Designing a minibinder against cytidine deaminase

The target is a cytidine deaminase from Oscillospiraceae, an enzyme that converts cytidine to uridine.

Target sequence: MRDRLIAMAREASQNAYVPYSHFKVGAAILGEKGGIYTGCNVENASLGLTICAERNACTTMIAQGERRIAAVAIYGGEKGGEAAPCGACRQFMLEFADEALEAPLYFAGRDGSFVTSSFQEICPFPFRNFVGND

Starting minibinder, 83 residues: NSNMELFKIALRSLARRFKKAGKRISVKEMYSDLKQAIDNVAKNWPDDKELAEFLKELAKKLEKADKAGSRKLIMKAIKEALN

In silico complex, binder last:
Amino acid sequence: MRDRLIAMAREASQNAYVPYSHFKVGAAILGEKGGIYTGCNVENASLGLTICAERNACTTMIAQGERRIAAVAIYGGEKGGEAAPCGACRQFMLEFADEALEAPLYFAGRDGSFVTSSFQEICPFPFRNFVGND
Amino acid sequence: NSNMELFKIALRSLARRFKKAGKRISVKEMYSDLKQAIDNVAKNWPDDKELAEFLKELAKKLEKADKAGSRKLIMKAIKEALN
């Protein structure tokens, strides 16, 4: 199951624009309405303008009309190193995470094998301007 | 079946949102979201015949529940599909 989402993330990573880091990252997001949305990292000489793979996939999901992440896979390079999402990308995805924070994330851990995590685990004290959602 | 298990992840996410929303989400809205999920997943893997039969049976239960206007029947169909 997760292997199919990871494979789509790997395929997407081949298009990454990474002249500065040389780390190609891909992401694949399963939306709760069944769509699959991919992205890759796009670096910029002004490093603050760099768009991470999971953010790119997330904006693709939104542009295609879905608003909620059901699962995320991140593929972090052909050498198989650790690929946990950075804090900025965690915050960006959190905006579209389910309210219970149970959506799984799949990414390579320190030993190169894929782990299953969740939004609750990667954002244990979530920062939300609209977290109350009355 | 791996494709079916991916669909079930999306289905669980929808079920959690429907339960949290309670009566703030209508039966018609729940049906629309579920139908869209079925249609998208069918497009993702059109050659998977086991998945297609599973989706067809779920779609029939959901259509009946929508015509009855029954939240209970919607949630029952989801629960049965997740088994």

The site on the target combines nonpolar strand residues, including L30, I36, A70 and P104, with loops carrying M1, the basic K33 and the acidic E32, D98, E99 and E102. The binder meets it with helix 1, helix 2 and the loop residue W45. Every structure and binding outcome here is computed, and none is measured. Each round alters the incumbent, the best design so far.

1. What happens when helix 1 takes two glutamates, S2E and A10E? The design ranks higher and becomes the incumbent. Binder A10 touched target E32; the longer E10 keeps that contact, reaches target L30 and hydrogen-bonds to the backbone of target G34. Position 2 trades a hydrogen bond to the backbone of target M1 for a glancing contact with target R2. Among other shifts, binder R12 gains a salt bridge to target E102. The added reach at position 10 may help, but the two changes cannot be credited separately.

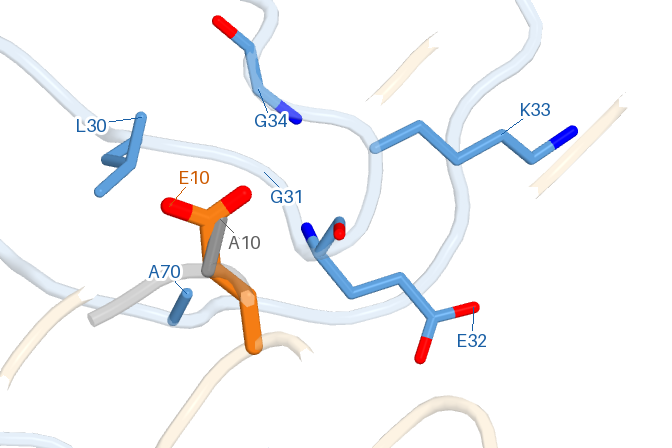
A10E is shown with the old side chain in gray, the new in orange, and target residues, including L30, E32 and G34, in blue. In every panel, a dashed line is a polar contact in that particular model; the discussion ignores those that don't recur across predictions.

2. How does a charge reversal in helix 1, R12E, fare? It ranks far lower. The arginine lay against target E102 and formed a salt bridge with it, whereas glutamate sets one negative charge beside another. Binder I9 also loses touch with that target residue. Attraction turned to repulsion is the likely cause.

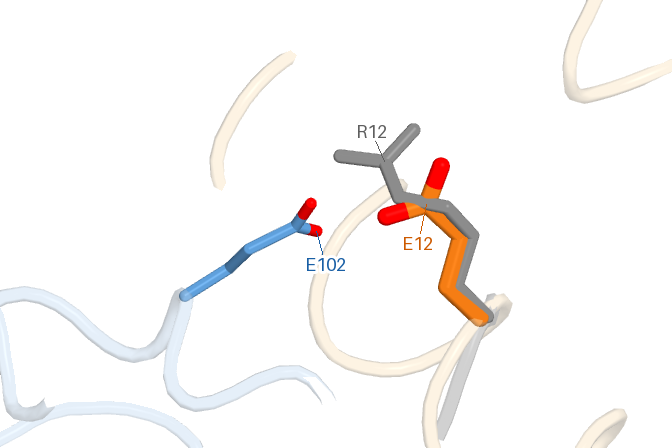
R12E is shown beside target E102.

3. What about a small, neutral side chain, E10T? This ranks far below the incumbent. Threonine still touches target E32 but gives up target L30 and the hydrogen bond to target G34, and the salt bridge from binder R12 to target E102 disappears. A short, branched residue probably fills this space poorly, and threonine is also less at home in a helix.

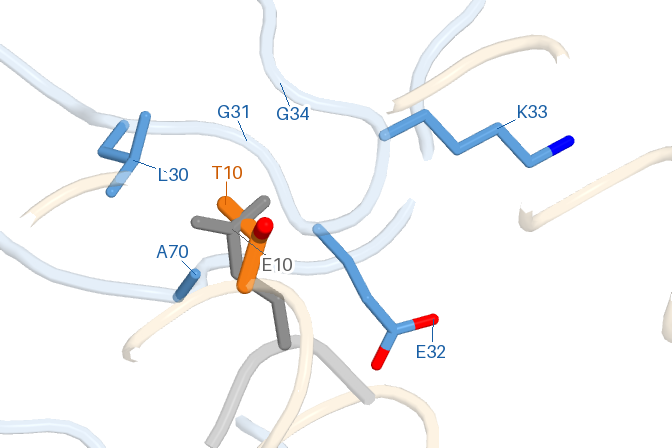
E10T appears with target residues including L30, E32 and G34.

4. Suppose helix 1 takes L6Q and I9K together: what follows? The pair ranks far lower, and the binder cannot be placed reliably on the target. In the incumbent, binder L6 rests against target L30 and P104, and binder I9 against target E102 and P104. Polar replacements plausibly spoil this largely nonpolar patch, though either change could be responsible.

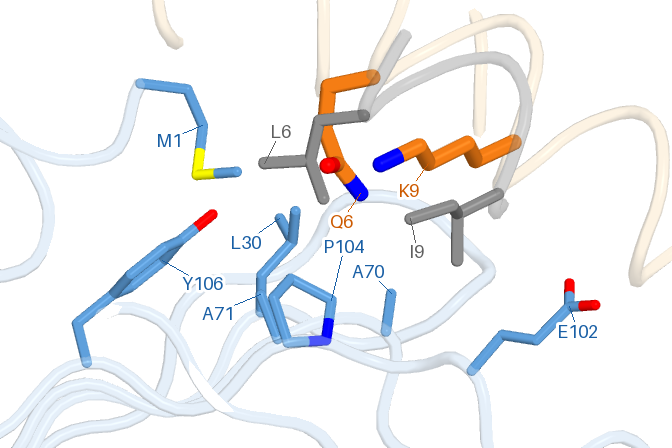
L6Q and I9K are drawn with target residues including L30, E102 and P104.

5. Where do E2Q and L14R leave the design? It ranks far lower, with no dependable bound arrangement. Binder E2 only grazed target R2, while binder L14 lay against target E32. An arginine near that acid might look attractive, but there are no trustworthy new contacts to examine, and the cause remains open.

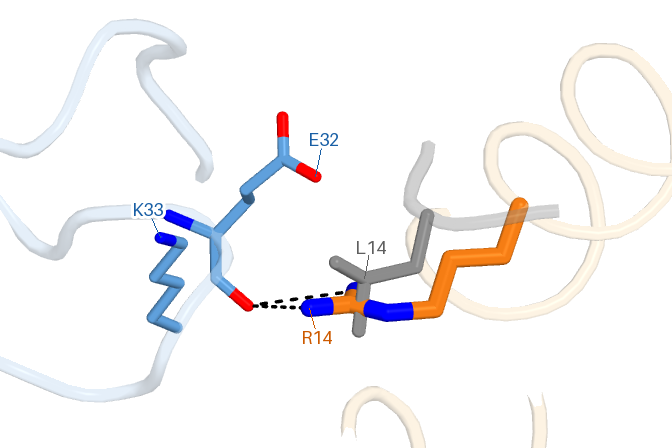
L14R is shown with target E32 and K33.

6. And a positive charge at position 10, through E10R? The result ranks far lower, and the binder's placement becomes uncertain. The glutamate fitted against target L30 and E32 and bonded to the backbone of target G34. Arginine may be too large for that space, or its charge may be poorly accommodated, despite the neighboring acid.

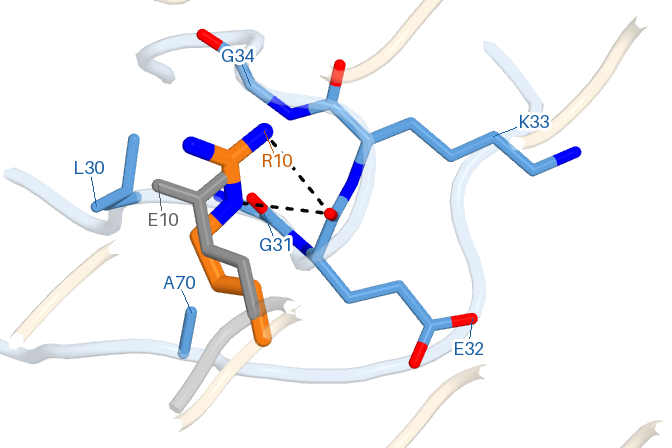
E10R appears with the target stretch from L30 to G34, and target A70.

7. What do L6S and I9H do to the ranking? They send it far lower, and no convincing complex emerges. Serine is much smaller than the leucine that met target L30 and P104, and histidine is flatter and more polar than the isoleucine that met target E102 and P104. As in round 4, lost nonpolar contact is a reasonable inference for the pair.

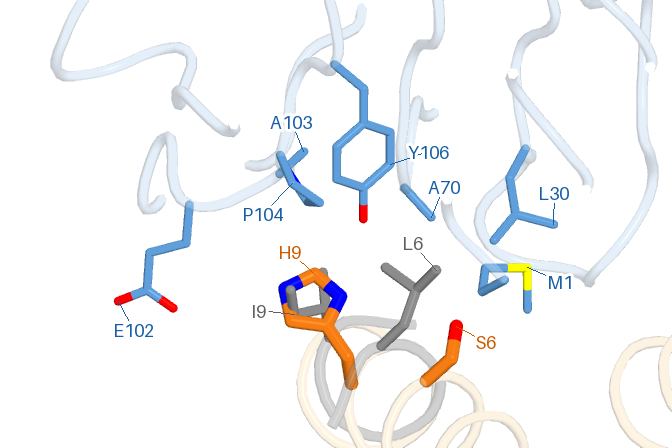
L6S and I9H are shown with target residues including M1, L30, E102 and P104.

8. How do two chemically conservative changes, E2D and I9L, compare? Together they rank far lower. Binder D2 has no lasting contact where E2 brushed target R2, while binder L9 touches target E102 and P104 just as isoleucine did. Binder N3 and S13 lose contacts with target M1 and D98, respectively. These small differences do not explain so large a drop.

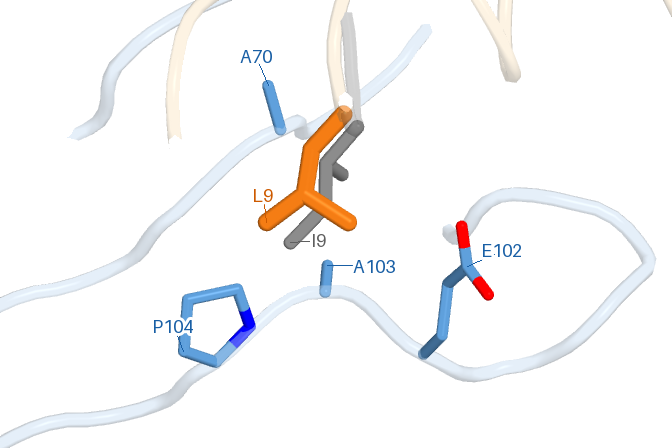
I9L is drawn with target A70, E102, A103 and P104.

9. What does methionine bring in E10M? It ranks higher, giving a new incumbent that carries E2 and M10. Methionine keeps the contact with target E32 but lacks glutamate's contact with target L30 and its bond to target G34. Binder N44 also loses its bond to that glycine, while binder W45 now settles against target L30 and I36. So the hydrogen bond from position 10 is dispensable. A fairly long, unbranched side chain without positive charge seems to suit the spot, and the tryptophan's new contacts may contribute.

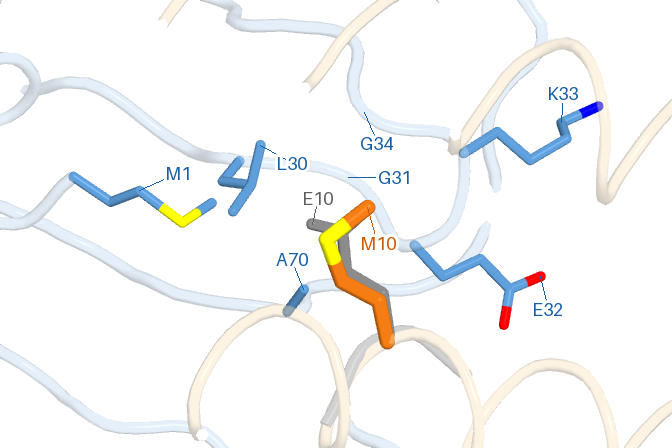
E10M appears with target residues including L30, E32 and G34.

10. What if M10D is paired with the loop change W45F? The design ranks far lower and has no reliable position on the target. Binder M10 touched target E32, and binder W45 spanned target M1, R4, L30 and I36. Aspartate would hold a negative charge on a short side chain near an acid, and phenylalanine offers a smaller ring. Either or both could account for the fall.

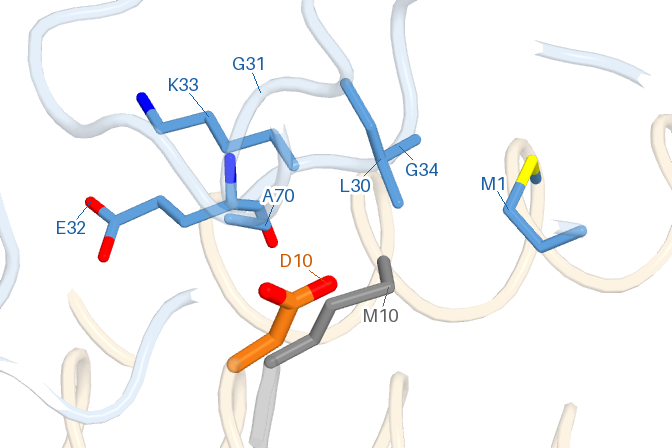
M10D is shown with target residues including M1, L30 and E32.

11. How does histidine do at position 12, as R12H? It ranks lower. Arginine's salt bridge and close contact with target E102 dwindle to a faint touch, although binder K20 gains a salt bridge to target E99. Histidine is shorter and mostly uncharged, so this result and round 2 suggest that the position needs a positive charge with reach.

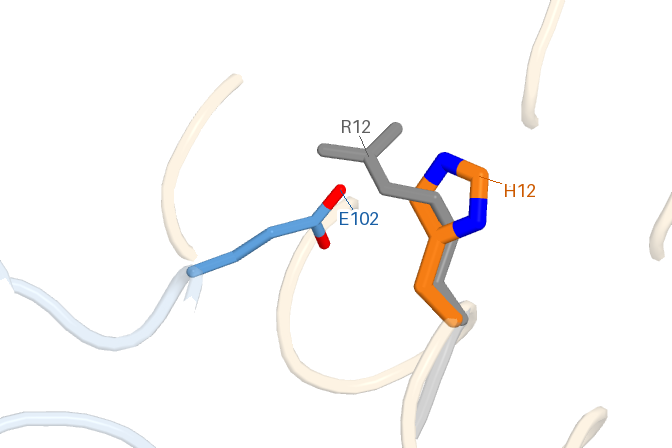
R12H is drawn beside target E102.

12. Turning to helix 2, what comes of D33L? The ranking is far lower. Leucine still lies against target K33, as aspartate did, but cannot form the salt bridge. Binder S13 and R16 also lose close contact with target D98, while binder K20 pairs with target E99. Answering the charge of the target lysine appears to matter more than simply touching it.

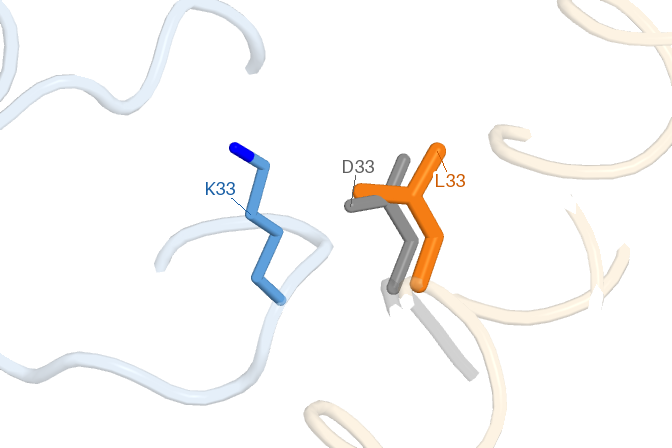
D33L is shown beside target K33.

13. What is the effect of N3V with S13E in helix 1? They rank far below the incumbent. Valine keeps asparagine's contact with target M1 but loses the hydrogen bond to its backbone. Binder S13 hydrogen-bonded to target E32; glutamate instead gains a salt bridge to target R68 and a bond to the backbone of target E99, yet sits close to the negative charges of target E32, D98 and E99. Repulsion may outweigh those gains, though N3V could share the blame.

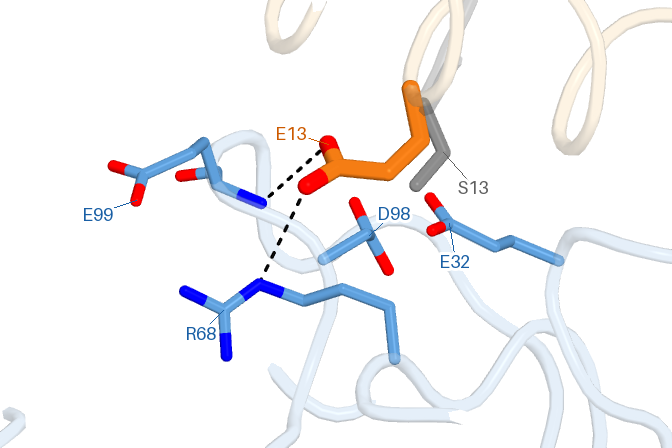
S13E appears with target E32, R68, D98 and E99.

14. Where does N44E, at the end of helix 2, land? It ranks lower. Glutamate retains asparagine's contact with target I36 and adds a salt bridge to target R4. Meanwhile binder W45 slips off target L30, and binder S13 and R16 lose close contact with target D98. The new bridge may not repay what is disturbed elsewhere.

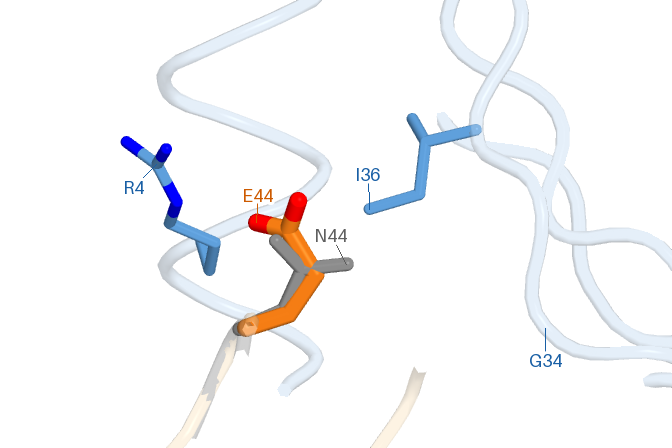
N44E is drawn with target R4, G34 and I36.

15. How does helix 1 respond to an aromatic ring, L14Y? The variant ranks lower. Tyrosine touches target E32 as leucine did and adds a hydrogen bond to its backbone. Other contacts appear too, but binder L6, R12 and S13 lose their packing against target L30, E102 and D98, respectively. Perhaps the bulkier ring shifts how the helix sits.

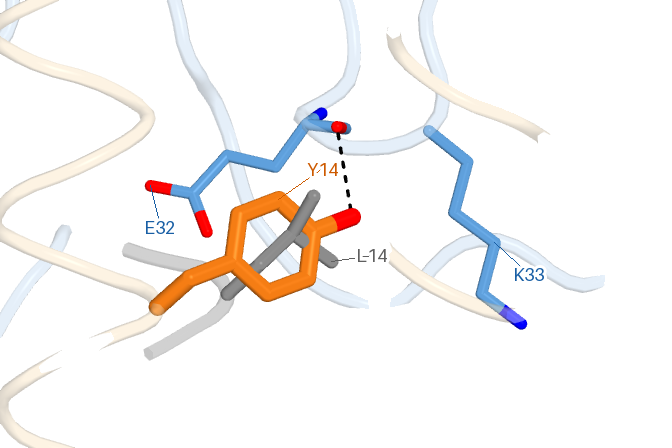
L14Y is shown with target E32 and K33.

16. What should we expect from E2Y and I9T? This combination ranks lower. In the incumbent, binder E2 rests against target R2, whereas tyrosine finds no steady partner. Threonine keeps isoleucine's contact with target E102, while binder S13 and R16 lose close contact with target D98. A smaller, more polar residue at position 9 may fit less well, but its effect is not isolated.

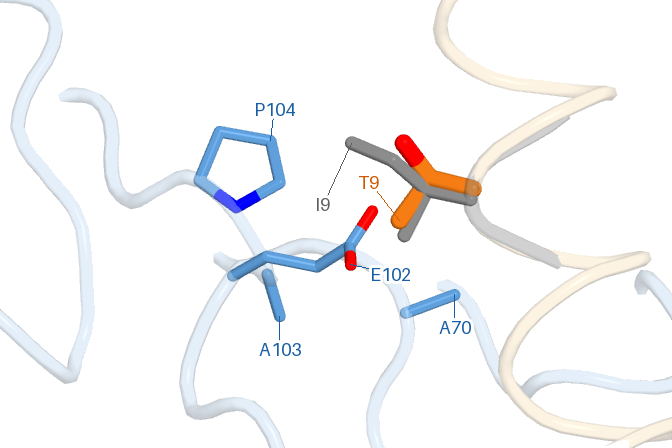
I9T appears with target A70, E102, A103 and P104.

17. And what of histidine in helix 2, N44H? It ranks about level with the incumbent, which stays in place. Histidine preserves the contact with target I36, hydrogen-bonds to the backbone of target G34, and bonds through its own backbone to target R4. Binder W45 loses target L30, as it did with N44E, which may offset these gains.

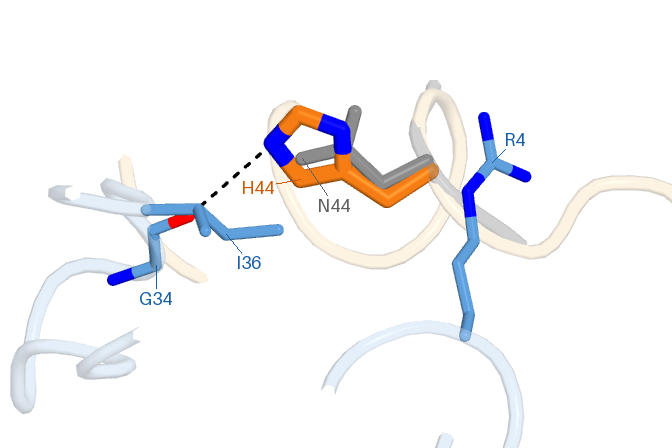
N44H is drawn with target R4, G34 and I36.

The best design overall comes from round 9. It differs from the start by S2E and A10M, ranks far higher than the start, and has a confidently predicted interface.

Final sequence: NENMELFKIMLRSLARRFKKAGKRISVKEMYSDLKQAIDNVAKNWPDDKELAEFLKELAKKLEKADKAGSRKLIMKAIKEALN

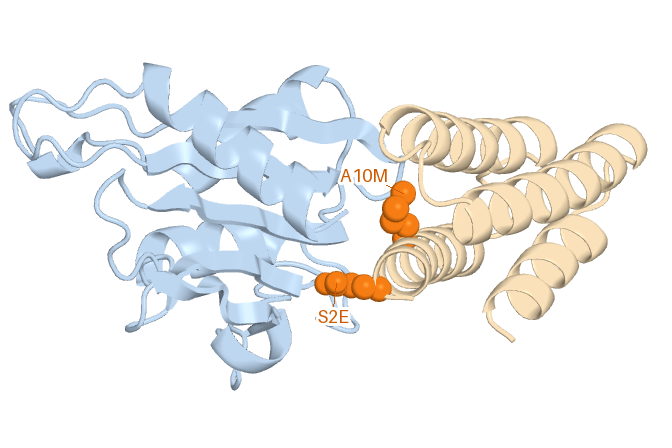
The whole final complex shows the target in pale blue, the binder in pale orange, and the side chains from S2E and A10M as orange spheres.

What, then, does this target want? The predictions favor a nonpolar center, with binder L6 against target M1, L30, A71 and P104, binder I9 beside target E102, and binder W45 across target M1, R4, L30 and I36, although these positions change only alongside others. At binder position 10 they favor methionine, then glutamate, over threonine or arginine. At position 14 they prefer leucine to tyrosine. Binder E2 is carried forward, but its own contribution is unresolved.

Around that center, the predictions favor matched charges: binder R12 with target E102, and binder D33 with target K33, each supported by a change made alone. Binder R16 pairs with target D98 and E102, and binder R17 with target E32, though neither is varied. Small, neutral polar residues supply hydrogen bonds, from binder N3, S13 and N40 to target M1, E32 and K33, respectively, and position 44 accepts asparagine or histidine.

The predictions argue against removing the salt bridges at binder positions 12 and 33, making positions 6 and 9 polar together and, more tentatively, placing an acid at position 13. They also caution against judging a change by its new bond alone, since a design can gain a hydrogen bond or salt bridge and still rank lower.